Client: The site on my target, a DUF4142 domain-containing protein from a Marinimicrobia bacterium, has an arginine that the binder surrounds with an acid, an amide and aromatic rings.

The target sequence is: MKFSYLYLPLLIIWAKPLHADIDINEIKDNMYYEIVNAKKKYQSIKNNFRSPYINNINNYSLYTNYLDSLRILAENLEINRQKLFISIRDIDLLDDDIYFINELNNSSILLFNIINGFGRIYHTYLIHMISSEYSLEQYSLDMENLLRLEKKYSLFK

My starting design, a 65-residue minibinder, is: SSSSKEEIKKRIKIIISILKALAKVVKAAASKDDEEKYNRVWSSIWRVSTALLKILVSLLKKLKK

Predicted complex (target, then binder):
Amino acid sequence: MKFSYLYLPLLIIWAKPLHADIDINEIKDNMYYEIVNAKKKYQSIKNNFRSPYINNINNYSLYTNYLDSLRILAENLEINRQKLFISIRDIDLLDDDIYFINELNNSSILLFNIINGFGRIYHTYLIHMISSEYSLEQYSLDMENLLRLEKKYSLFK
Amino acid sequence: SSSSKEEIKKRIKIIISILKALAKVVKAAASKDDEEKYNRVWSSIWRVSTALLKILVSLLKKLKK
């Protein structure tokens, strides 16, 4: 009578399907829409900014709050990217899934850099304005360079 | 008080100096040729820099009063 040792392998096999119930397509779709939503939020917040030259001291509090909103958006984007890799670390991925997840990762990293770039440029030129060192020409050049980076990525098309 | 306003001006100068020093450190750490590295290095100090900027704006408003 040897049913007990057959039962142990069946118990282990039965437990493994619980881990295989992770829906990779749902994970991919959620990450895709998180990136799309982050892009939309970035564009919406960005539209509230005016040139530092036009701004005055009464508006600086408003724009520092907008900068903080952009920082939080970028941090949340990075947290969501990290959660993606935690969610899939134990899944055997098909080649098409690996390719798509790499594209999501690259898109997230690129959007993170664009948001940080905008925040860095605007923050810098606010300080230049306060210290009477502002150059509209240099601000415009830095923002044009950022726009070129934005145009390289399909999520901004 | 004029003494109080002079103290506020001193604090403003110090905070501007710190913010400019942070910008120099970020630029030096990032290398001139790598815009993506520049933005990534800046991301590590963004929270502190924004906190200092908020204090700076608050002090500027106090001078106006």

How do they fit together?

Consultant: All structures and outcomes here come from computation, not measurement. That arginine is target Arg120, on a mostly helical surface. The binder's second helix makes most of the contacts: Glu35, Tyr38, Asn39 and Trp42 gather around Arg120, Trp46 lies between target helices, and Leu53, Val57 and Leu60 follow along the site. Each step mutates the parent, meaning the best binder so far.

Client: What does Ile16Thr/Arg47Lys/Lys54Asn/Leu60Glu do?

Consultant: It is predicted to diminish binding greatly, and no reliable complex emerges. In the parent, binder Arg47 and Lys54 form salt bridges with target Glu75 and Asp68, while Leu60 touches target isoleucines. Removing one charge and putting another beside nonpolar side chains could both hurt.

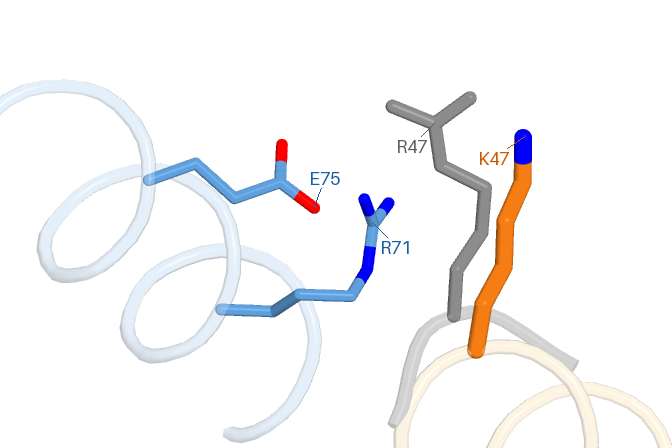
Arg47Lys is shown near Arg71 and Glu75, with the old side chain gray, the new one orange and target residues blue. The close-ups each come from a single predicted structure, whose polar contacts are dashed; the text counts only contacts that most of the models share.

Client: How about Trp42Phe/Ser43Arg?

Consultant: Predicted binding is weaker. The smaller ring still meets target Gly119, Arg120 and His123, and the arginine meets target Phe112 as serine does. Binder Glu36 loses target Asn113, but the contacts don't show which mutation is responsible.

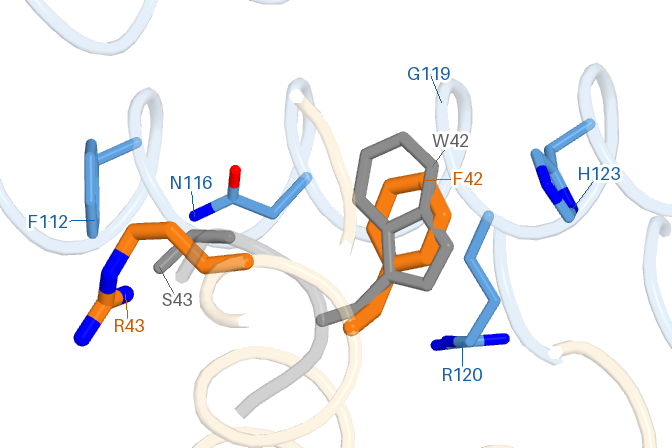
Trp42Phe/Ser43Arg is shown with target Phe112, Gly119, Arg120 and His123.

Client: And Ser43Arg/Leu60Met?

Consultant: That also scores below the parent. Methionine trades target Ile130 for Tyr60. Binder Glu35 loses its salt bridge to target Arg120, and binder Asn39 its hydrogen bond to the target backbone. Ser43Arg recurs here, so its bulk or charge may disturb this end of the interface.

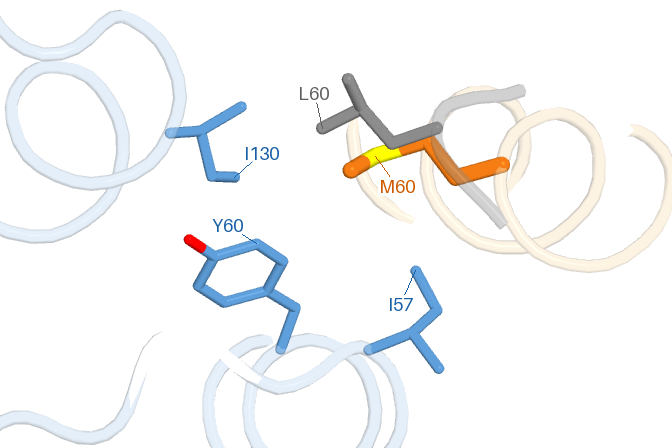
Leu60Met is shown with target Ile57, Tyr60 and Ile130.

Client: What happens with Glu35Asp/Arg40Leu/Trp42Asp/Thr50Asn?

Consultant: The variant is far less likely to bind, by the model, and has no dependable placement. Binder positions 40 and 50 only graze the target in the parent. My main suspect is Trp42Asp, which replaces a broad ring over target Gly119 with a small charged group.

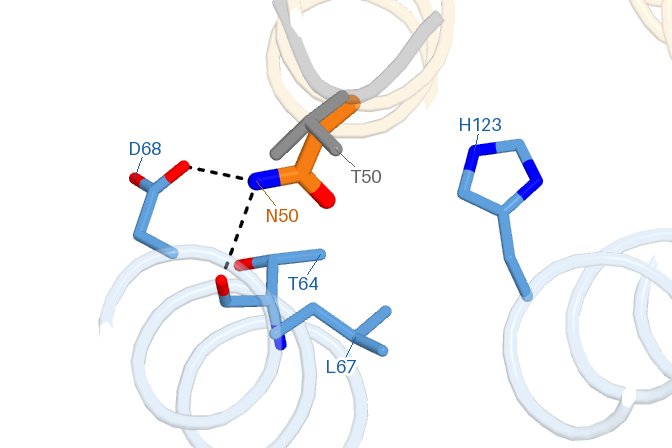
Thr50Asn is shown with target Thr64, Leu67, Asp68 and His123.

Client: What about Ile16Gln/Arg47Lys?

Consultant: The pair is predicted to be strongly deleterious. Lysine stays near the positive target Arg71 but lacks the salt bridge to Glu75. Glutamine, like isoleucine, just brushes target Ile130 and Ser131. A polar residue there might unsettle the binder's first helix, though these contacts hardly explain so large a drop.

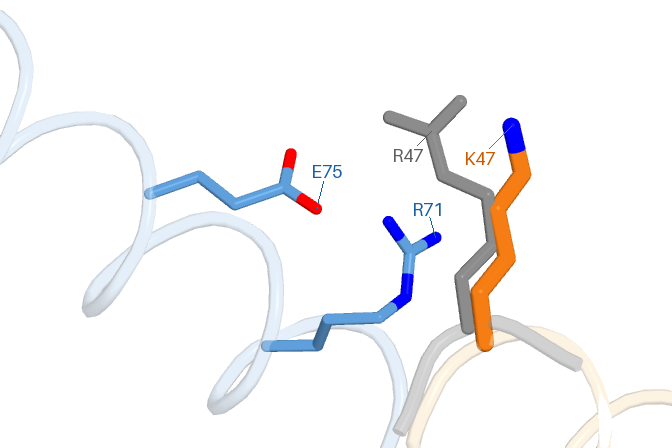
Arg47Lys is shown with target Arg71 and Glu75.

Client: How does Ser43Arg/Val57Ile fare?

Consultant: It scores far below the parent. The binder's new isoleucine keeps target Tyr60 and Ser61 and adds the target's own Ile57. However, binder Glu35 and Asn39 lose the same bonds as with Ser43Arg/Leu60Met, which again casts suspicion on the arginine.

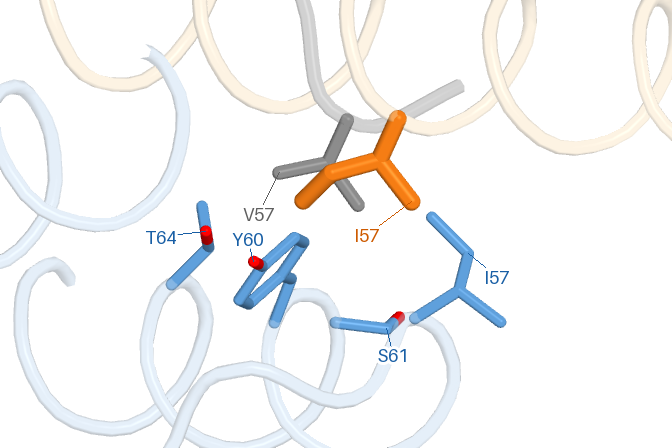
Val57Ile is shown with target Ile57, Tyr60, Ser61 and Thr64.

Client: And Tyr38Ala/Trp42Phe?

Consultant: This is predicted to boost binding, and it becomes the parent. Alanine still touches target Arg120, phenylalanine retains tryptophan's partners, and binder Glu36 gains a hydrogen bond with target Asn113 and contact with Leu149. Smaller side chains may relieve crowding around Arg120, although neither mutation is tested alone.

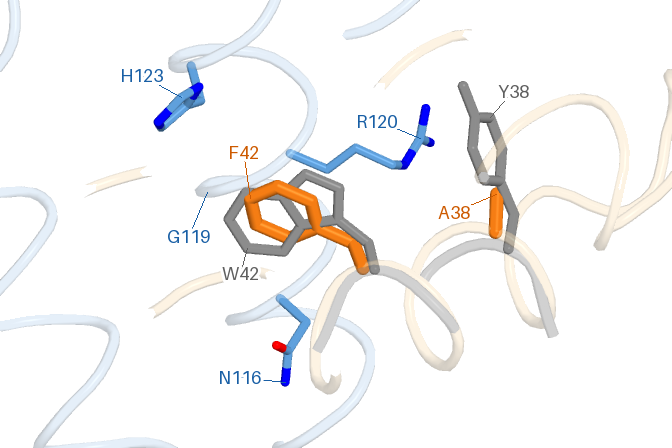
Trp42Phe/Tyr38Ala is shown with target Asn116, Gly119, Arg120 and His123.

Client: From there, what does Leu19Phe/Val26Gln/Arg40Ser/Phe42Arg give?

Consultant: Predicted binding is much weaker, with no trustworthy pose. Phe42Arg would place a positive charge against target Arg120, a plausible source of repulsion. Leu19Phe also enlarges a side chain already touching target Ile127, so the cause remains uncertain.

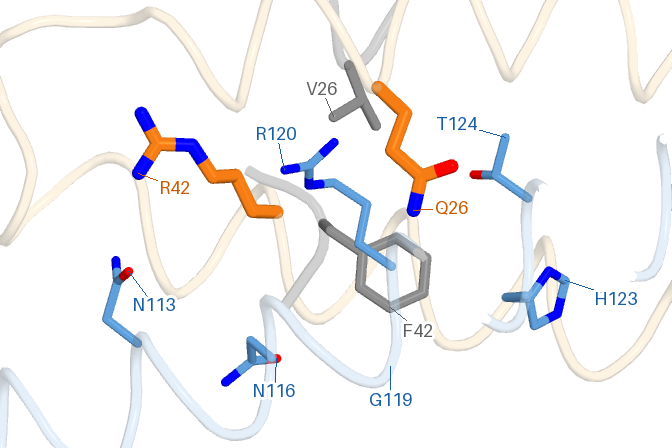
Phe42Arg/Val26Gln is laid onto the parent's pose beside target Gly119, Arg120, His123 and Thr124.

Client: What about Phe42Lys/Trp46Ala/Arg47Trp/Ser49Leu?

Consultant: It is predicted to diminish binding sharply, and the model cannot settle on a complex. Alanine cannot cover the surface that binder Trp46 spans across target Leu70, Arg71, Ile115, Asn116 and Gly119. The ring at binder position 42 also goes, as does the hydroxyl of binder Ser49 beside target His123.

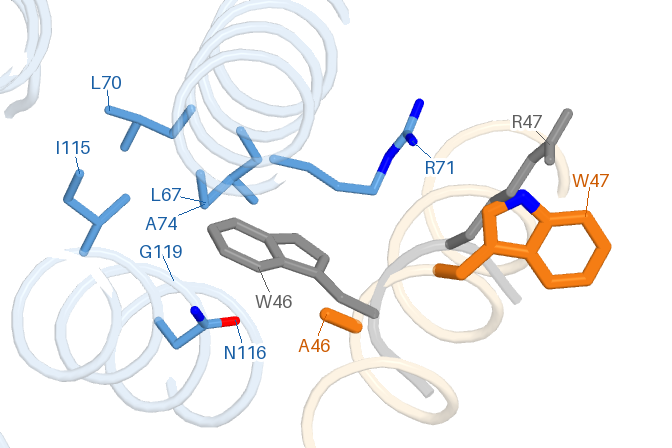
Arg47Trp/Trp46Ala is laid onto the parent's pose among target Leu67, Leu70, Arg71, Ile115 and Gly119.

Client: And Asn39Ser/Ser49Thr/Leu53Ala/Leu60Val?

Consultant: That variant is less likely to bind, by the model. Serine loses asparagine's hydrogen bonds to target Arg120 and the Asn113 backbone, and threonine loses the bond with target His123. Alanine scarcely reaches target Thr64 and Leu126, while valine gives up target Tyr60 and Ile130. These losses probably add up.

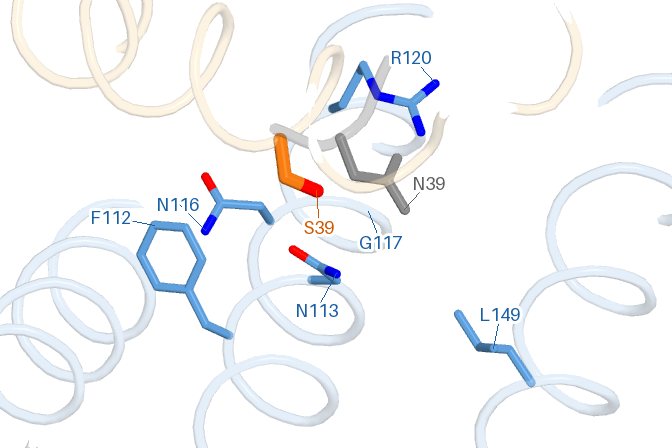
Asn39Ser is shown with target Asn113, Asn116, Gly117 and Arg120.

Client: How does Arg47Lys/Leu60Met compare?

Consultant: It is predicted to be neutral, so the parent stays. Methionine keeps leucine's contacts with target Ile57, Tyr60 and Ile130, and lysine still touches target Arg71. In this parent, binder Arg47 has no salt bridge to lose, which may help explain the tolerance.

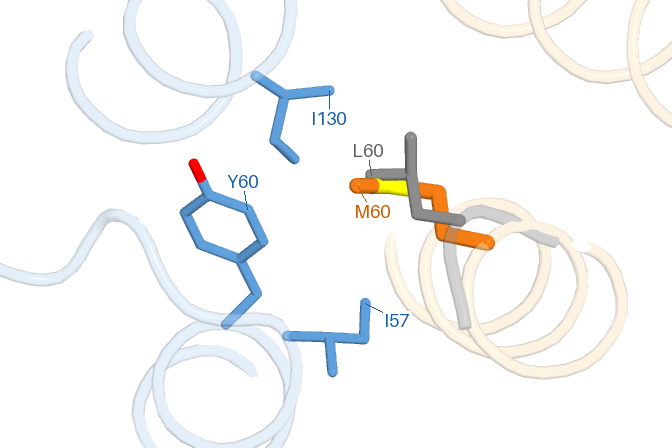
Leu60Met is shown with target Ile57, Tyr60 and Ile130.

Client: What about Lys54Glu/Leu60Lys?

Consultant: Predicted binding is weaker. Reversing the charge at binder position 54 turns a salt bridge with target Asp68 into a meeting of two acids. The new lysine loses target Tyr60 and brings a charge beside target Ile57 and Ile130, which probably suit leucine better.

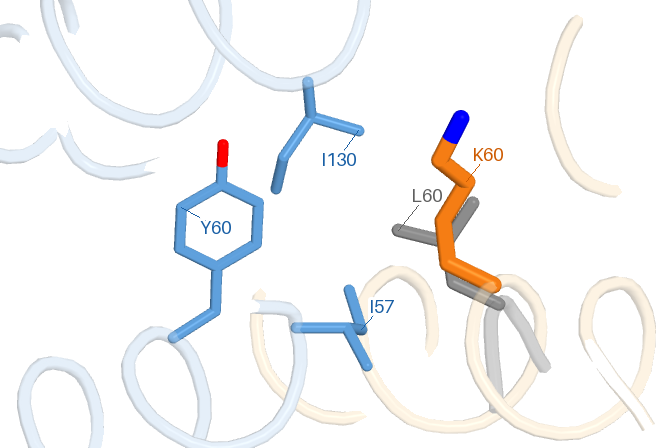
Leu60Lys is shown with target Ile57, Tyr60 and Ile130.

Client: And Phe42Tyr/Leu56Met/Val57His/Lys61Asp?

Consultant: The set scores far below the parent and yields no credible binding arrangement. Tyrosine would add a hydroxyl near target Gly119, and histidine a polar ring against target Tyr60. Aspartate replaces a lysine that hydrogen-bonds to target Ser61, and methionine alters the contact with target Ile130. None can be singled out.

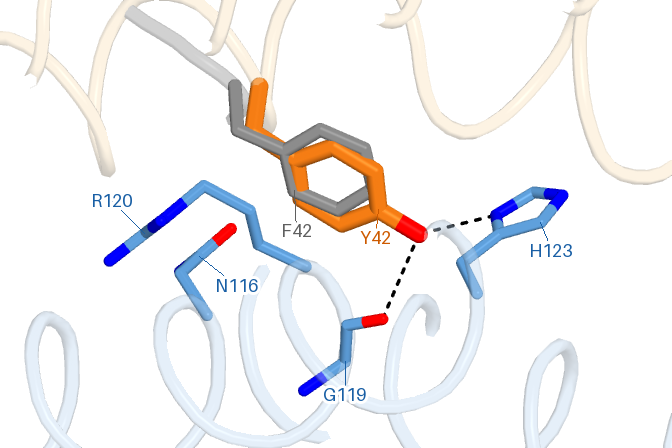
Phe42Tyr is shown with target Asn116, Gly119, Arg120 and His123.

Client: What does Arg47Lys/Val57Ala do?

Consultant: It is predicted to be deleterious. Alanine keeps target Tyr60 but loses Ser61, and binder Thr50 and Leu53 lose target Asp68 and Thr64, respectively. Since Arg47Lys is part of a neutral pair on this parent, the reduced bulk at binder position 57 is the likelier cause.

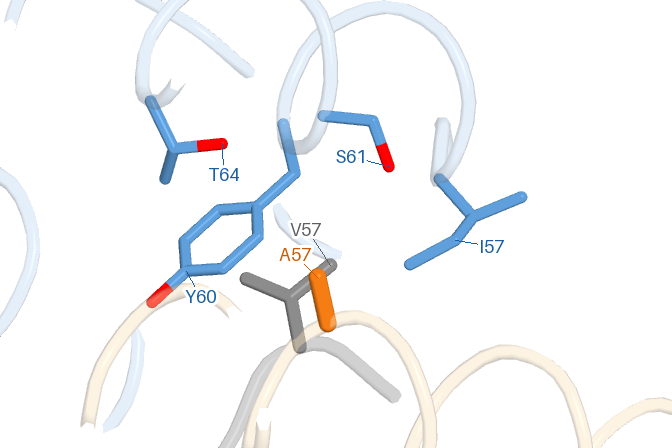
Val57Ala is shown with target Ile57, Tyr60, Ser61 and Thr64.

Client: How about Glu36Trp/Phe42Thr/Thr50Ile/Val57Gln?

Consultant: By the model, this is much less likely to bind. Tryptophan finds target Glu78, Ile109 and Phe112, isoleucine adds target Leu67 and Arg71, and glutamine keeps valine's partners. But threonine loses the ring's contacts with target Gly119 and His123 and only skims Arg120. New contacts elsewhere apparently cannot compensate.

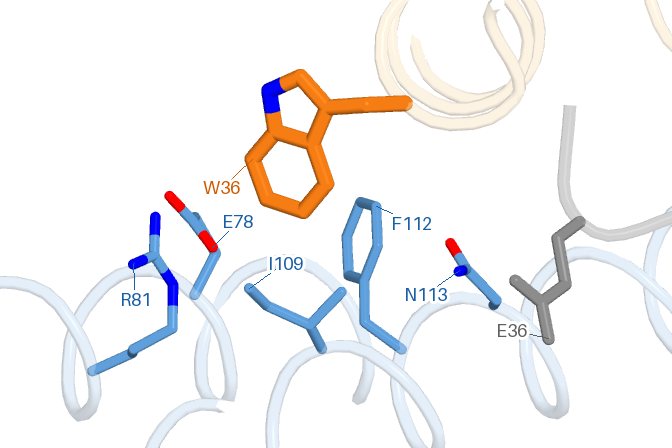
Glu36Trp is shown near target Glu78, Ile109, Phe112 and Asn113, with the old binder laid onto the new pose.

Client: And Arg47Glu/Lys54Arg/Val57Ile/Lys64Glu?

Consultant: Predicted binding is about unchanged, and the parent is kept. Arginine preserves the salt bridge to target Asp68 and adds a hydrogen bond to Asn65. Binder Ile57 and Glu64 both reach target Ile57. Binder Glu47 escapes like-charge repulsion from target Arg71 only to meet it at Glu75, so gains and costs may cancel.

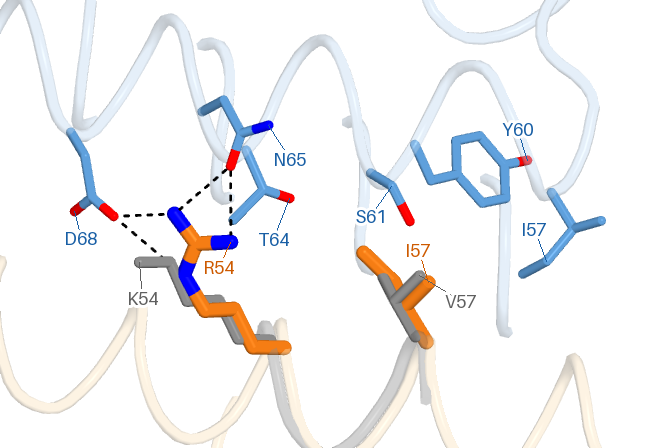
Val57Ile/Lys54Arg is shown with target Ile57, Tyr60, Ser61, Asn65 and Asp68.

Client: What about Ala23Val/Glu35Asp/Thr50Val/Val57Ile?

Consultant: This is predicted to be beneficial and becomes the new parent. Binder Val23 reaches target Thr124 and Ile127, where alanine has no steady contact. The shorter aspartate keeps the salt bridge to target Arg120 and is no longer close to the acidic Asp142. Binder Val50 and Ile57 keep their predecessors' partners, while binder Trp46 gains a hydrogen bond to the backbone of target Leu67. Added nonpolar contact and less repulsion could both contribute.

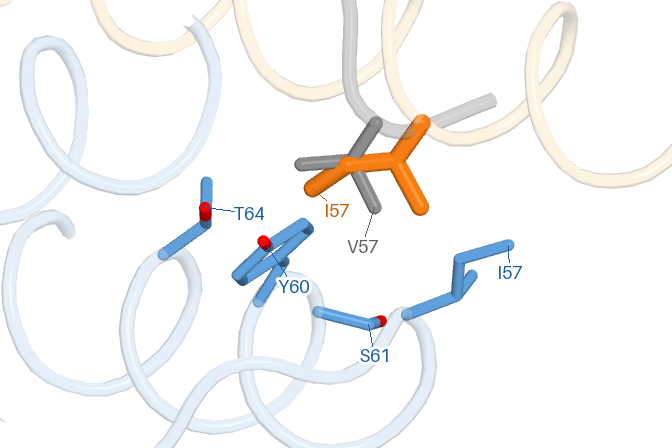
Val57Ile is shown with target Ile57, Tyr60, Ser61 and Thr64.

Client: On that parent, how does Leu19Ala/Leu53Tyr do?

Consultant: It scores below the parent. Tyrosine extends beyond leucine's partners, target Thr64 and Leu126, and hydrogen-bonds to His123 and the Ile127 backbone. Alanine still touches target Ile127, but binder Val23 loses it. Perhaps the ring displaces the first helix, or Leu19's bulk is missed; the richer contacts don't explain the decline.

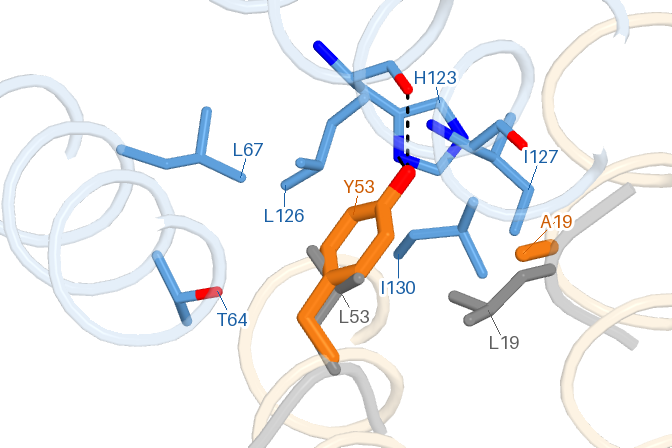
Leu53Tyr/Leu19Ala is shown with target Thr64, Leu67, His123, Leu126, Ile127 and Ile130.

Client: And Leu53Thr/Ile57Gln?

Consultant: The pair is predicted to diminish binding greatly. Threonine exchanges target Leu126 for Tyr60, glutamine stays against target Tyr60 and Ser61, and binder Trp46 loses its hydrogen bond to the target backbone. Two polar replacements probably pay a price for shedding water that the nonpolar originals avoid.

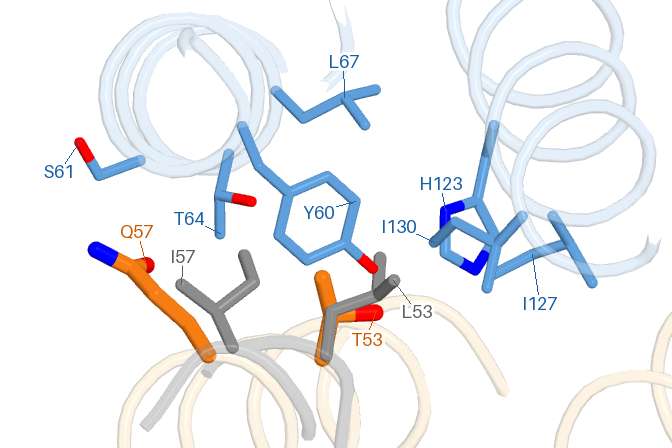
Ile57Gln/Leu53Thr is shown with target Tyr60, Ser61, Thr64 and His123.

Client: Which design comes out best overall?

Consultant: The one carrying Ala23Val/Glu35Asp/Tyr38Ala/Trp42Phe/Thr50Val/Val57Ile. Its predicted binding is stronger than the starting design's, and its interface is modelled with confidence.

Its sequence is: SSSSKEEIKKRIKIIISILKALVKVVKAAASKDDDEKANRVFSSIWRVSVALLKILISLLKKLKK

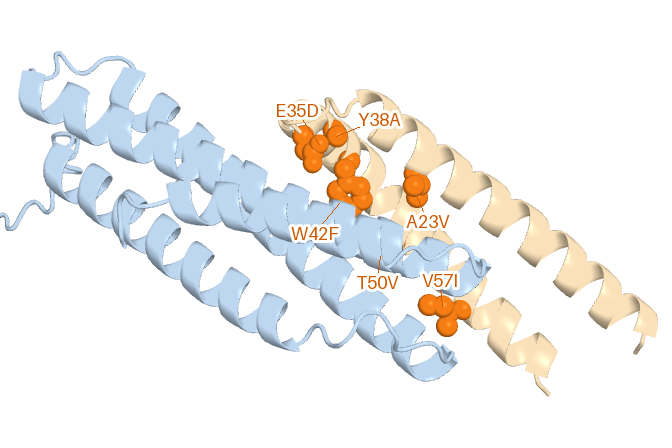
The whole final complex is shown with the target pale blue, the binder pale orange and side chains that differ from the start as orange spheres.

Client: So what does this target want from a binder?

Consultant: The predictions favor two aromatic anchors: binder Phe42 over target Gly119, Arg120 and His123, and Trp46 against target Leu67, Leu70 and Ile115. Around target Arg120, they favor an acid at binder position 35, the hydrogen-bonding Asn39 and, alongside Phe42, a small residue at 38. Binder Ser49 supplies a hydrogen bond to target His123, and a positive residue at 54 pairs with target Asp68.

Elsewhere they favor medium-sized nonpolar side chains: binder Leu19 and Val23 by target Ile127, Leu53 by target Leu126, and valine or isoleucine at 57 with leucine or methionine at 60 by target Tyr60. Binder position 47, near target residues of opposite charge, appears more tolerant.

They argue against arginine at binder position 43, charged or small polar residues at 42, an acid at 54, charges at 60, and shrinking or adding polarity at 53 and 57. Because every step combines mutations, these individual preferences remain inferences.